Side-chain swaps in a minibinder against an ester cyclase

The target was an ester cyclase from Ktedonobacteraceae.

Target sequence: MSTENTKAIATRLADELFNKGNLGIADELIAPDGIDHNEPAGTDCRQHFKQVATMLRSAFPDLHFAFEDVIAEGDRVAARVTMSGTHQGPGAFFGVPPSGKRFEIQQMRVLRIVDGQMKDSWAVIDMLSWMQQLGAMPQRPTGNGEALLRGR

Starting binder: MLRLDDEGIRFLYRLLYDYLERGGSSFSIVSDMVDLLRRAEEERDDDEAMEEFYRKARRMYREIYGR

Folding the sequences together gives this model.
């Protein structure tokens, strides 16, 4: 598979799913045994990507993924993506109702592509900034409860 | 049975913050931690809800720190 085909699979998957809301693309471009390495073992990768796309698009009707860099070598593709949107709803974002606040964050993602399908995904998403921009961090308590969760 | 109080809730908040600050990027983990923190404030006197809370919190701690 050429590096251009590998790049096209990665960009098409993200664009169709998140920019356009075509959930069926996950069944076409994600392997049935694909693994999202960010998620707990056993997570159904196709369903997880569909669920995230549904949640984000419900919260942010103007959700946009802009592909800043897309680099491929062998069966790997790395993408730097700027994600943006406005929390107009109707969906909540991590339990927070629509606020009208806008966000802009970056994500870095590496995919491994096998037989035209994503077999593995690794990402770093600036989720702290995302949640802070949207007022979605739970209210900070005071003190230190660390010892209670380590012990019996 | 481990029972959480204000101190335990503060630790869970710090755990979420540390996870995110270090680049943690699991939607499932973040969703579960946010749910736990919010429900812990609202449901801490419901024994069945708190038992489920404790199981999820311990599982998440292991997933974040391993072991």
């Amino acid at each position: 598979m050429s590096t251009e085909n590998t790049k096209a699979i990665a960009t098409r998957l993200a664009d169709e799913l998140f920019n356009k809301g075509n959930l069926g693309i996950a069944d076409e471009l994600i392997a049935p045994d694909g693994i999202d390495h960010n998620e707990p073992a056993g997570t159904d990768c196709r369903q997880h990507f569909k669920q995230v796309a549904t949640m984000l698009r419900s919260a942010f009707p103007d959700l946009h993924f802009a592909f800043e860099d897309v680099i491929a070598e062998g069966d790997r593709v790395a993408a730097r993506v700027t994600m943006s949107g406005t929390h107009q709803g109707p969906g909540a974002f991590f339990g927070v109702p629509p606020s009208g606040k806008r966000f802009e964050i970056q994500q870095m993602r590496v995919l491994r592509i096998v037989d035209g399908q994503m077999k593995d995904s690794w990402a770093v998403i600036d989720m702290l900034s995302w949640m802070q921009q949207l007022g979605a961090m739970p209210q900070r308590p005071t003190g230190n409860g660390e010892a209670l969760l380590r012990g019996r | 049975m481990l029972r959480l109080d204000d101190e335990g809730i503060r630790f869970l908040y710090r755990l979420l913050y540390d996870y995110l600050e270090r680049g943690g990027s699991s939607f499932s983990i973040v969703s579960d931690m946010v749910d736990l923190l919010r429900r812990a404030e609202e449901e801490r006197d419901d024994d069945e809800a708190m038992e489920e809370f404790y199981r999820k919190a311990r599982r998440m701690y292991r997933e974040i720190y391993g072991r």

All structures and outcomes here are computational, coming from prediction rather than from any assay.

1. The first candidate swapped G to T at position 8 and F to W at position 27. Binder G8, in helix 1, had no stable contact, while F27, in helix 2, nestled among target V52, M55, F94, I125, M127 and W130. With these swaps, the binder was predicted to grip about as well as the starting baseline. T8 stayed clear, and W27 added target H48, L56 and F93 but lost I125. The pocket apparently accepted a larger aromatic ring.

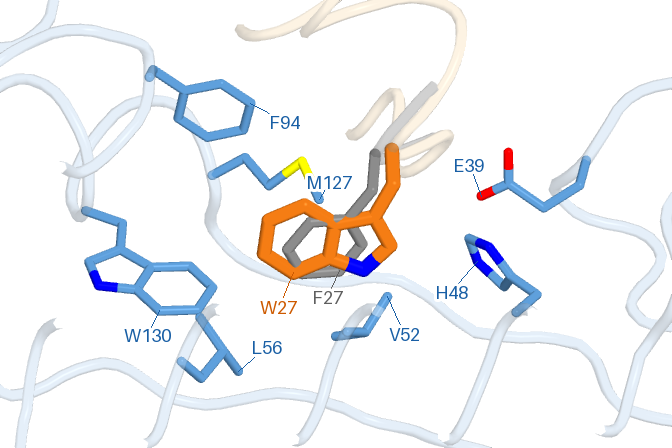
F to W at position 27 (old side chain gray, new orange), with target residues including H48, V52, F94 and W130 in blue. Only one of the repeated predictions is pictured each time, with dashes for its possible hydrogen bonds; the description keeps to bonds found in a majority of the models.

2. Next came L to P at position 20 and R to K at position 58. Binder L20, in helix 1, lay against target M127, L128, M131 and M137; R58, in helix 3, grazed target R152. The model suggested greatly diminished binding. P20 lost both M131 and M137, and K58 made no lasting contact. Proline was the likelier cause, since it covers less surface and disrupts helical hydrogen bonding.

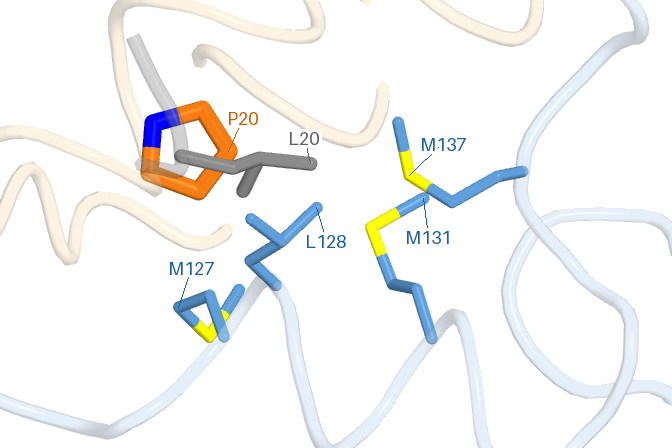
L to P at position 20, with target M127, L128, M131 and M137.

3. This candidate swapped R to E at position 10 and S to T at position 25. Binder R10, in helix 1, touched target P141 and hydrogen-bonded to the T142 backbone; loop residue S25 touched target V124 and bonded to the I125 backbone. The pair yielded a predicted binder equivalent to the baseline. E10 formed a salt bridge with target R140, and T25 kept the I125 bond, consistent with its retained hydroxyl.

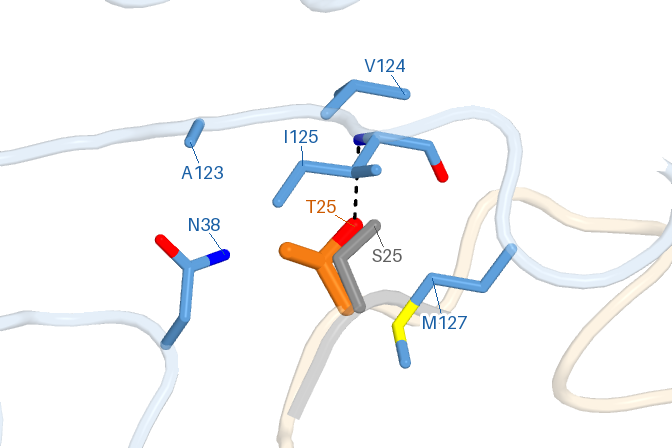
S to T at position 25, with target N38, A123, V124 and I125.

4. The swaps were F to M at position 11 and S to P at position 26. Binder F11, in helix 1, rested on target G145, E146 and L149; loop residue S26 hydrogen-bonded to target E39 and the N38 backbone. In the model, the binder appeared far worse at binding. It could not be placed reliably, so its new contacts were unknown. Proline, which donates no hydrogen bonds, may have disturbed the loop.

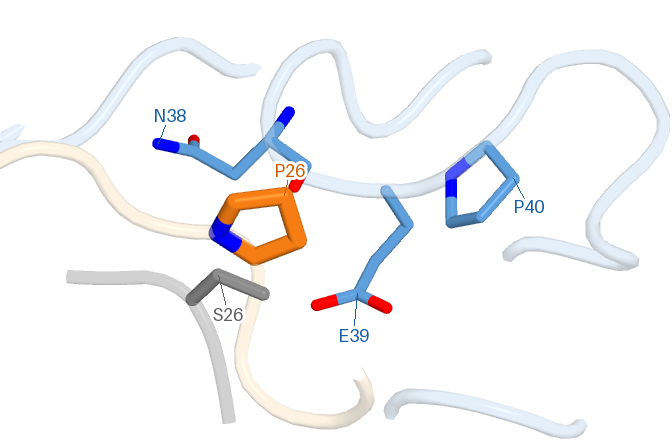
S to P at position 26, with target N38, E39 and P40.

5. Helix 1 received R to T at position 10 and R to Q at position 14. Binder R10 reached target P141 and T142, whereas R14 had no regular partner. Predicted affinity was essentially unaltered. T10 lost those contacts and Q14 only brushed target G145, suggesting that the arginine at position 10 was dispensable.

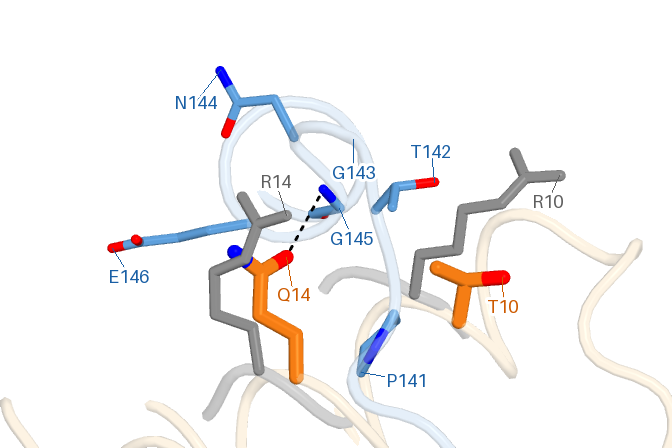
R to T at position 10 and R to Q at position 14, with target P141 through E146.

6. This candidate swapped S to R at position 28, in helix 2, and E to D at position 63, in helix 3. Binder S28 hydrogen-bonded to target E39 through both backbone and side chain, and both residues touched target P40. The modelled grip stayed about the same. D63 lost contact, while R28 kept the backbone bond and gained one to target T43, which perhaps compensated.

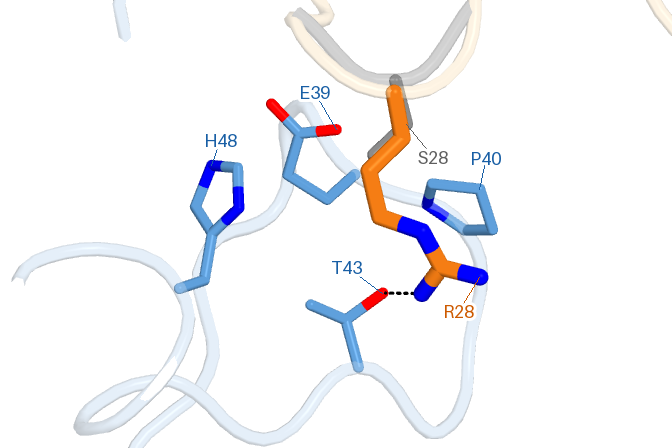
S to R at position 28, with target E39, P40, T43 and H48.

7. F to M at position 11 returned, now with S to E at position 26. Binder F11 had lain against target G145, E146 and L149, and S26 had bonded to target N38 and E39. According to the model, binding was likely diminished. M11 held no stable contact, and E26 lost serine's bonds and brought a negative charge beside target E39. Either lost packing or repulsion could have been responsible.

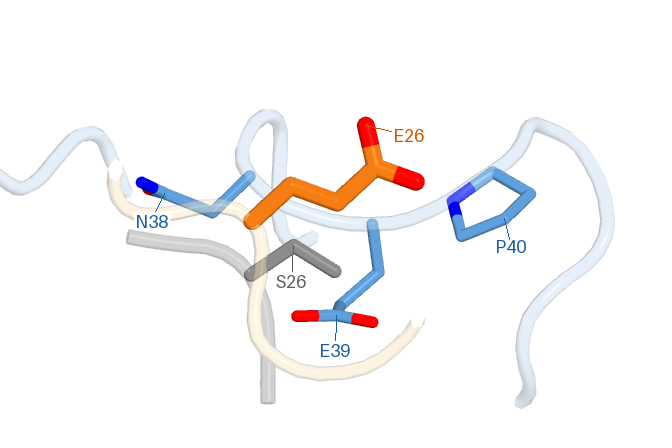
S to E at position 26, with target N38, E39 and P40.

8. Helix 2 received S to R at position 31 and R to E at position 38. Binder S31 touched target F94; R38 bonded to that residue's backbone and touched target G95. The swaps yielded predicted binding on a par with the baseline. R31 still met F94, while E38 only skimmed F94 and G95, so the lost bond probably mattered little.

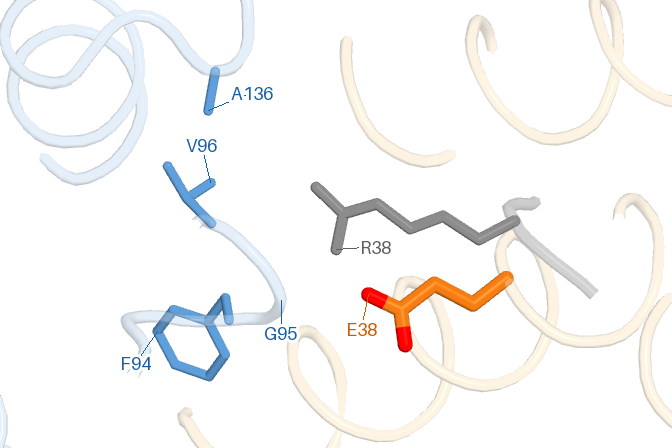
R to E at position 38, with target F94, G95, V96 and A136.

9. The swaps were E to R at position 21, in helix 1, and R to Y at position 38. Binder E21 grazed target L128, and R38 engaged target F94 and G95. In the model, binding appeared no better or worse. R21 still grazed L128, and Y38 met target R152 instead. Both positions seemed peripheral.

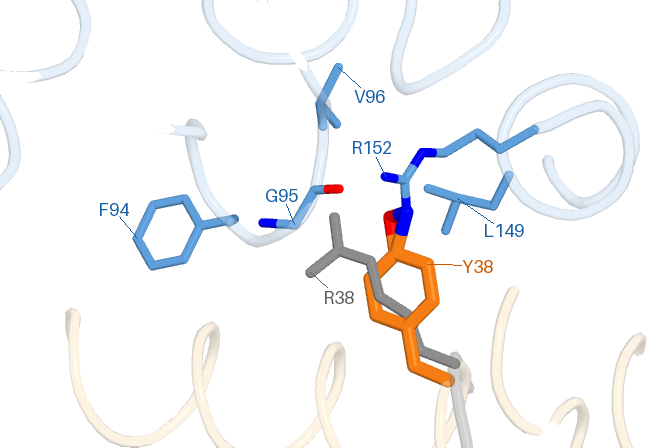
R to Y at position 38, with the old binder laid onto the new pose and target F94, G95 and R152.

10. This candidate swapped L to E at position 16, in helix 1, and V to N at position 30, in helix 2. Binder L16 lay against target M137 and P138, and V30 against target F94, M127 and M131. Predicted affinity was severely compromised. E16 kept only M137, while N30 kept valine's neighbors. Both put polar groups against hydrophobic surface, probably shedding water without gaining hydrogen bonds in return.

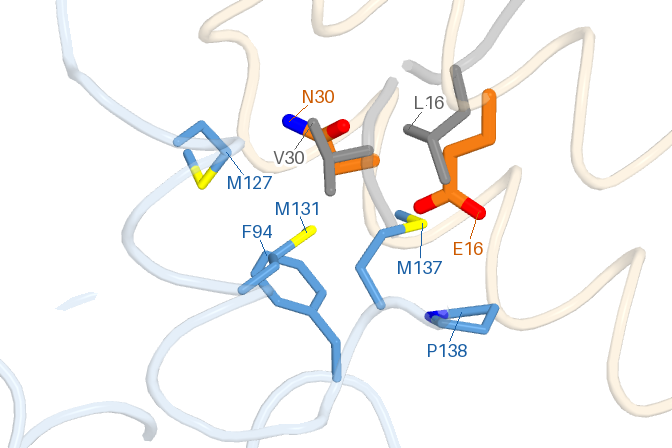
V to N at position 30 and L to E at position 16, with target F94, M127, M131, M137 and P138.

11. Next came V to I at position 30 and Y to H at position 54. Binder V30 faced target F94, M127 and M131; Y54, in helix 3, had no consistent contact. With these swaps, the binder was predicted to grip better, and it became the baseline. I30 touched F94 and M127, and H54 stayed off the target. Isoleucine's extra carbon may have fitted more snugly, but the contacts showed no gain and neither swap was tested alone.

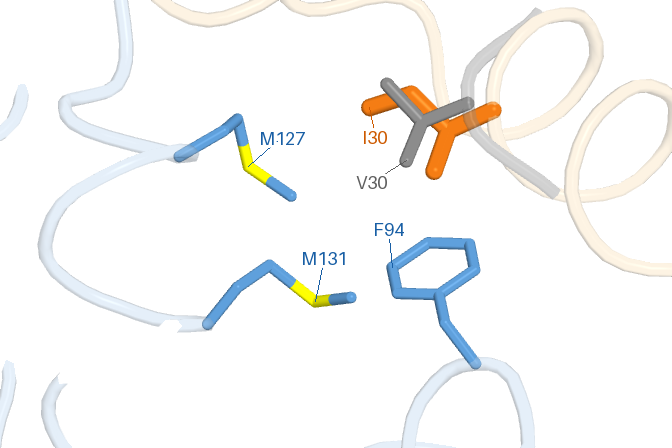
V to I at position 30, with target F94, M127 and M131.

12. The swaps were Y to R at position 13, in helix 1, and F to M at position 27. Binder Y13 touched target M137, and F27 sat among target V52, M55, F94, M127 and W130. The model pointed to diminished binding. R13 merely brushed target Q139 and P141, and M27 lost M55 and W130. Methionine probably filled the pocket less fully than either aromatic, though losing the tyrosine may also have counted.

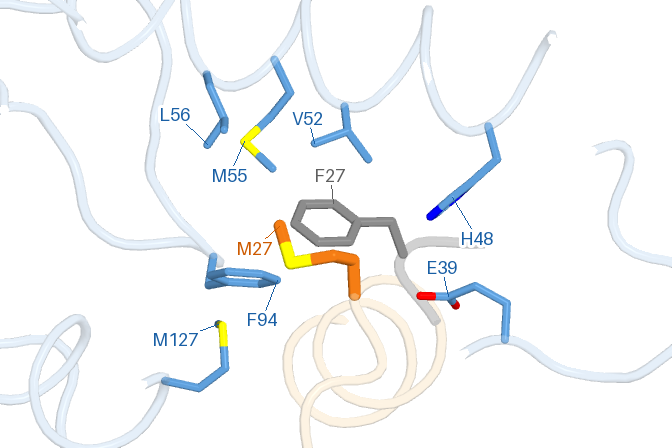
F to M at position 27, with target residues including V52, M55, F94 and M127.

13. This candidate swapped E to M at position 21 and I to M at position 30. Binder E21 now rested on target L128, and I30 on target F94 and M127. The pair yielded a looser predicted binder. M21 kept L128, M30 traded M127 for M131, and binder L20 lost target M137. Flexible methionine may have suited position 30 less than branched valine or isoleucine.

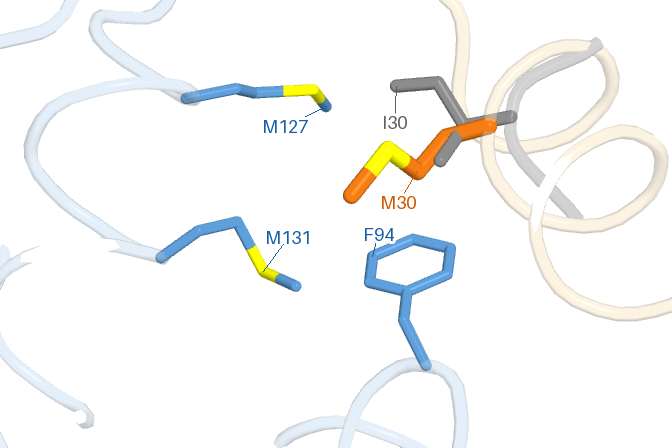
I to M at position 30, with target F94, M127 and M131.

14. The swaps were S to A at position 31 and R to D at position 59. Binder S31 touched target F94, while R59, in helix 3, had no steady partner. In the model, the binder appeared better at binding, and both swaps entered the baseline. A31 still touched F94 and D59 remained clear, so the contacts did not explain the gain. Alanine's preference for helices, or the altered charge, may have helped.

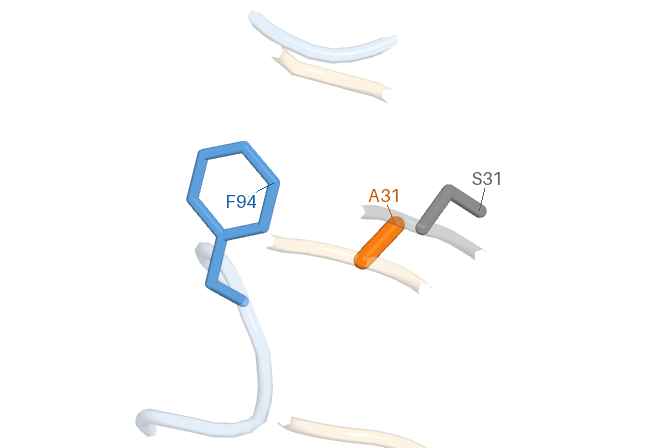
S to A at position 31, with target F94.

15. Next came S to I at position 25 and A to G at position 31. Binder S25 bonded to the backbone of target I125, and A31 touched target F94. Predicted affinity was compromised. I25 touched target N38, A123, I125 and M127 but lost the hydrogen bond, and G31 scarcely reached F94. The missing hydroxyl or a less stable helix could have been the cause.

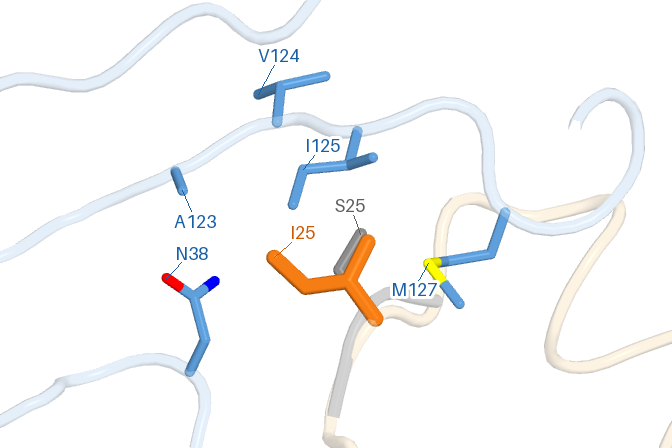
S to I at position 25, with target N38, A123, I125 and M127.

16. This candidate swapped R to E at position 14 and A to S at position 31. Binder R14 now touched target P141 and bonded to the G143 backbone; A31 touched target F94. The modelled grip was about the same, and the baseline stood. E14 kept only P141, S31 kept F94, and the binder's N-terminus gained contacts with target E146 to L148. Unless these masked a loss, alanine was probably not the main source of candidate 14's gain.

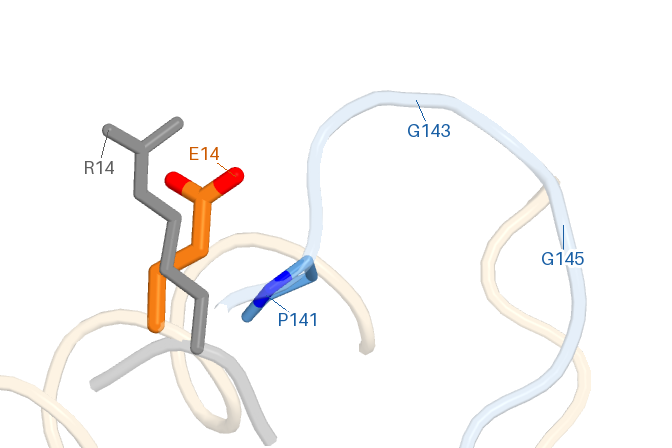
R to E at position 14, with target P141, G143 and G145.

The best design was candidate 14, predicted to bind far better than the start. It carried V to I at position 30, S to A at position 31, Y to H at position 54 and R to D at position 59.

Final binder: MLRLDDEGIRFLYRLLYDYLERGGSSFSIIADMVDLLRRAEEERDDDEAMEEFHRKARDMYREIYGR

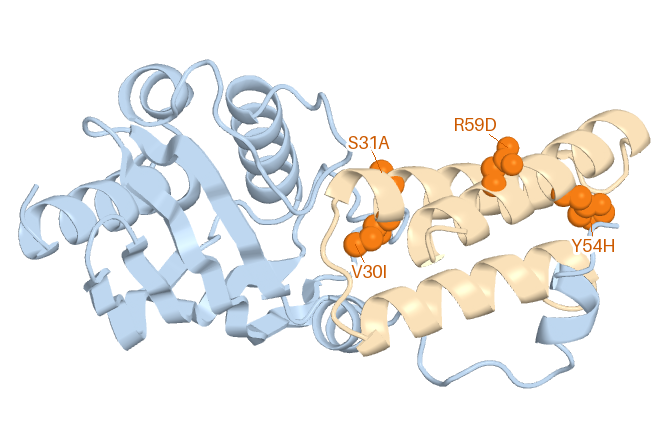
The final complex, with the target pale blue, the binder pale orange and the changed side chains as orange spheres.

Because swaps came in pairs, each preference was an inference. The predictions favored a hydrophobic core to the interface: an aromatic at binder position 27 among target V52, M55, F94, M127 and W130, a branched nonpolar residue at 30, and leucines at 16 and 20 against target M137, M127 and L128. They also favored keeping binder F11 near target L149 and Y13 near target M137. Binder Y17, never varied, spanned target L128, Q132 and M137, and in the final model binder D18 and E21 formed salt bridges with target R140.

In the binder's loop, the predictions favored small hydroxyl side chains: S or T at 25 for the target I125 backbone, and S at 26 for target N38 and E39. Binder positions 10, 14, 28 and 38 were tolerant. The choices to avoid were proline at 20 or 26, polar groups at 16 or 30, an acid beside target E39, isoleucine at 25, glycine at 31, and methionine at 11, 27 or 30.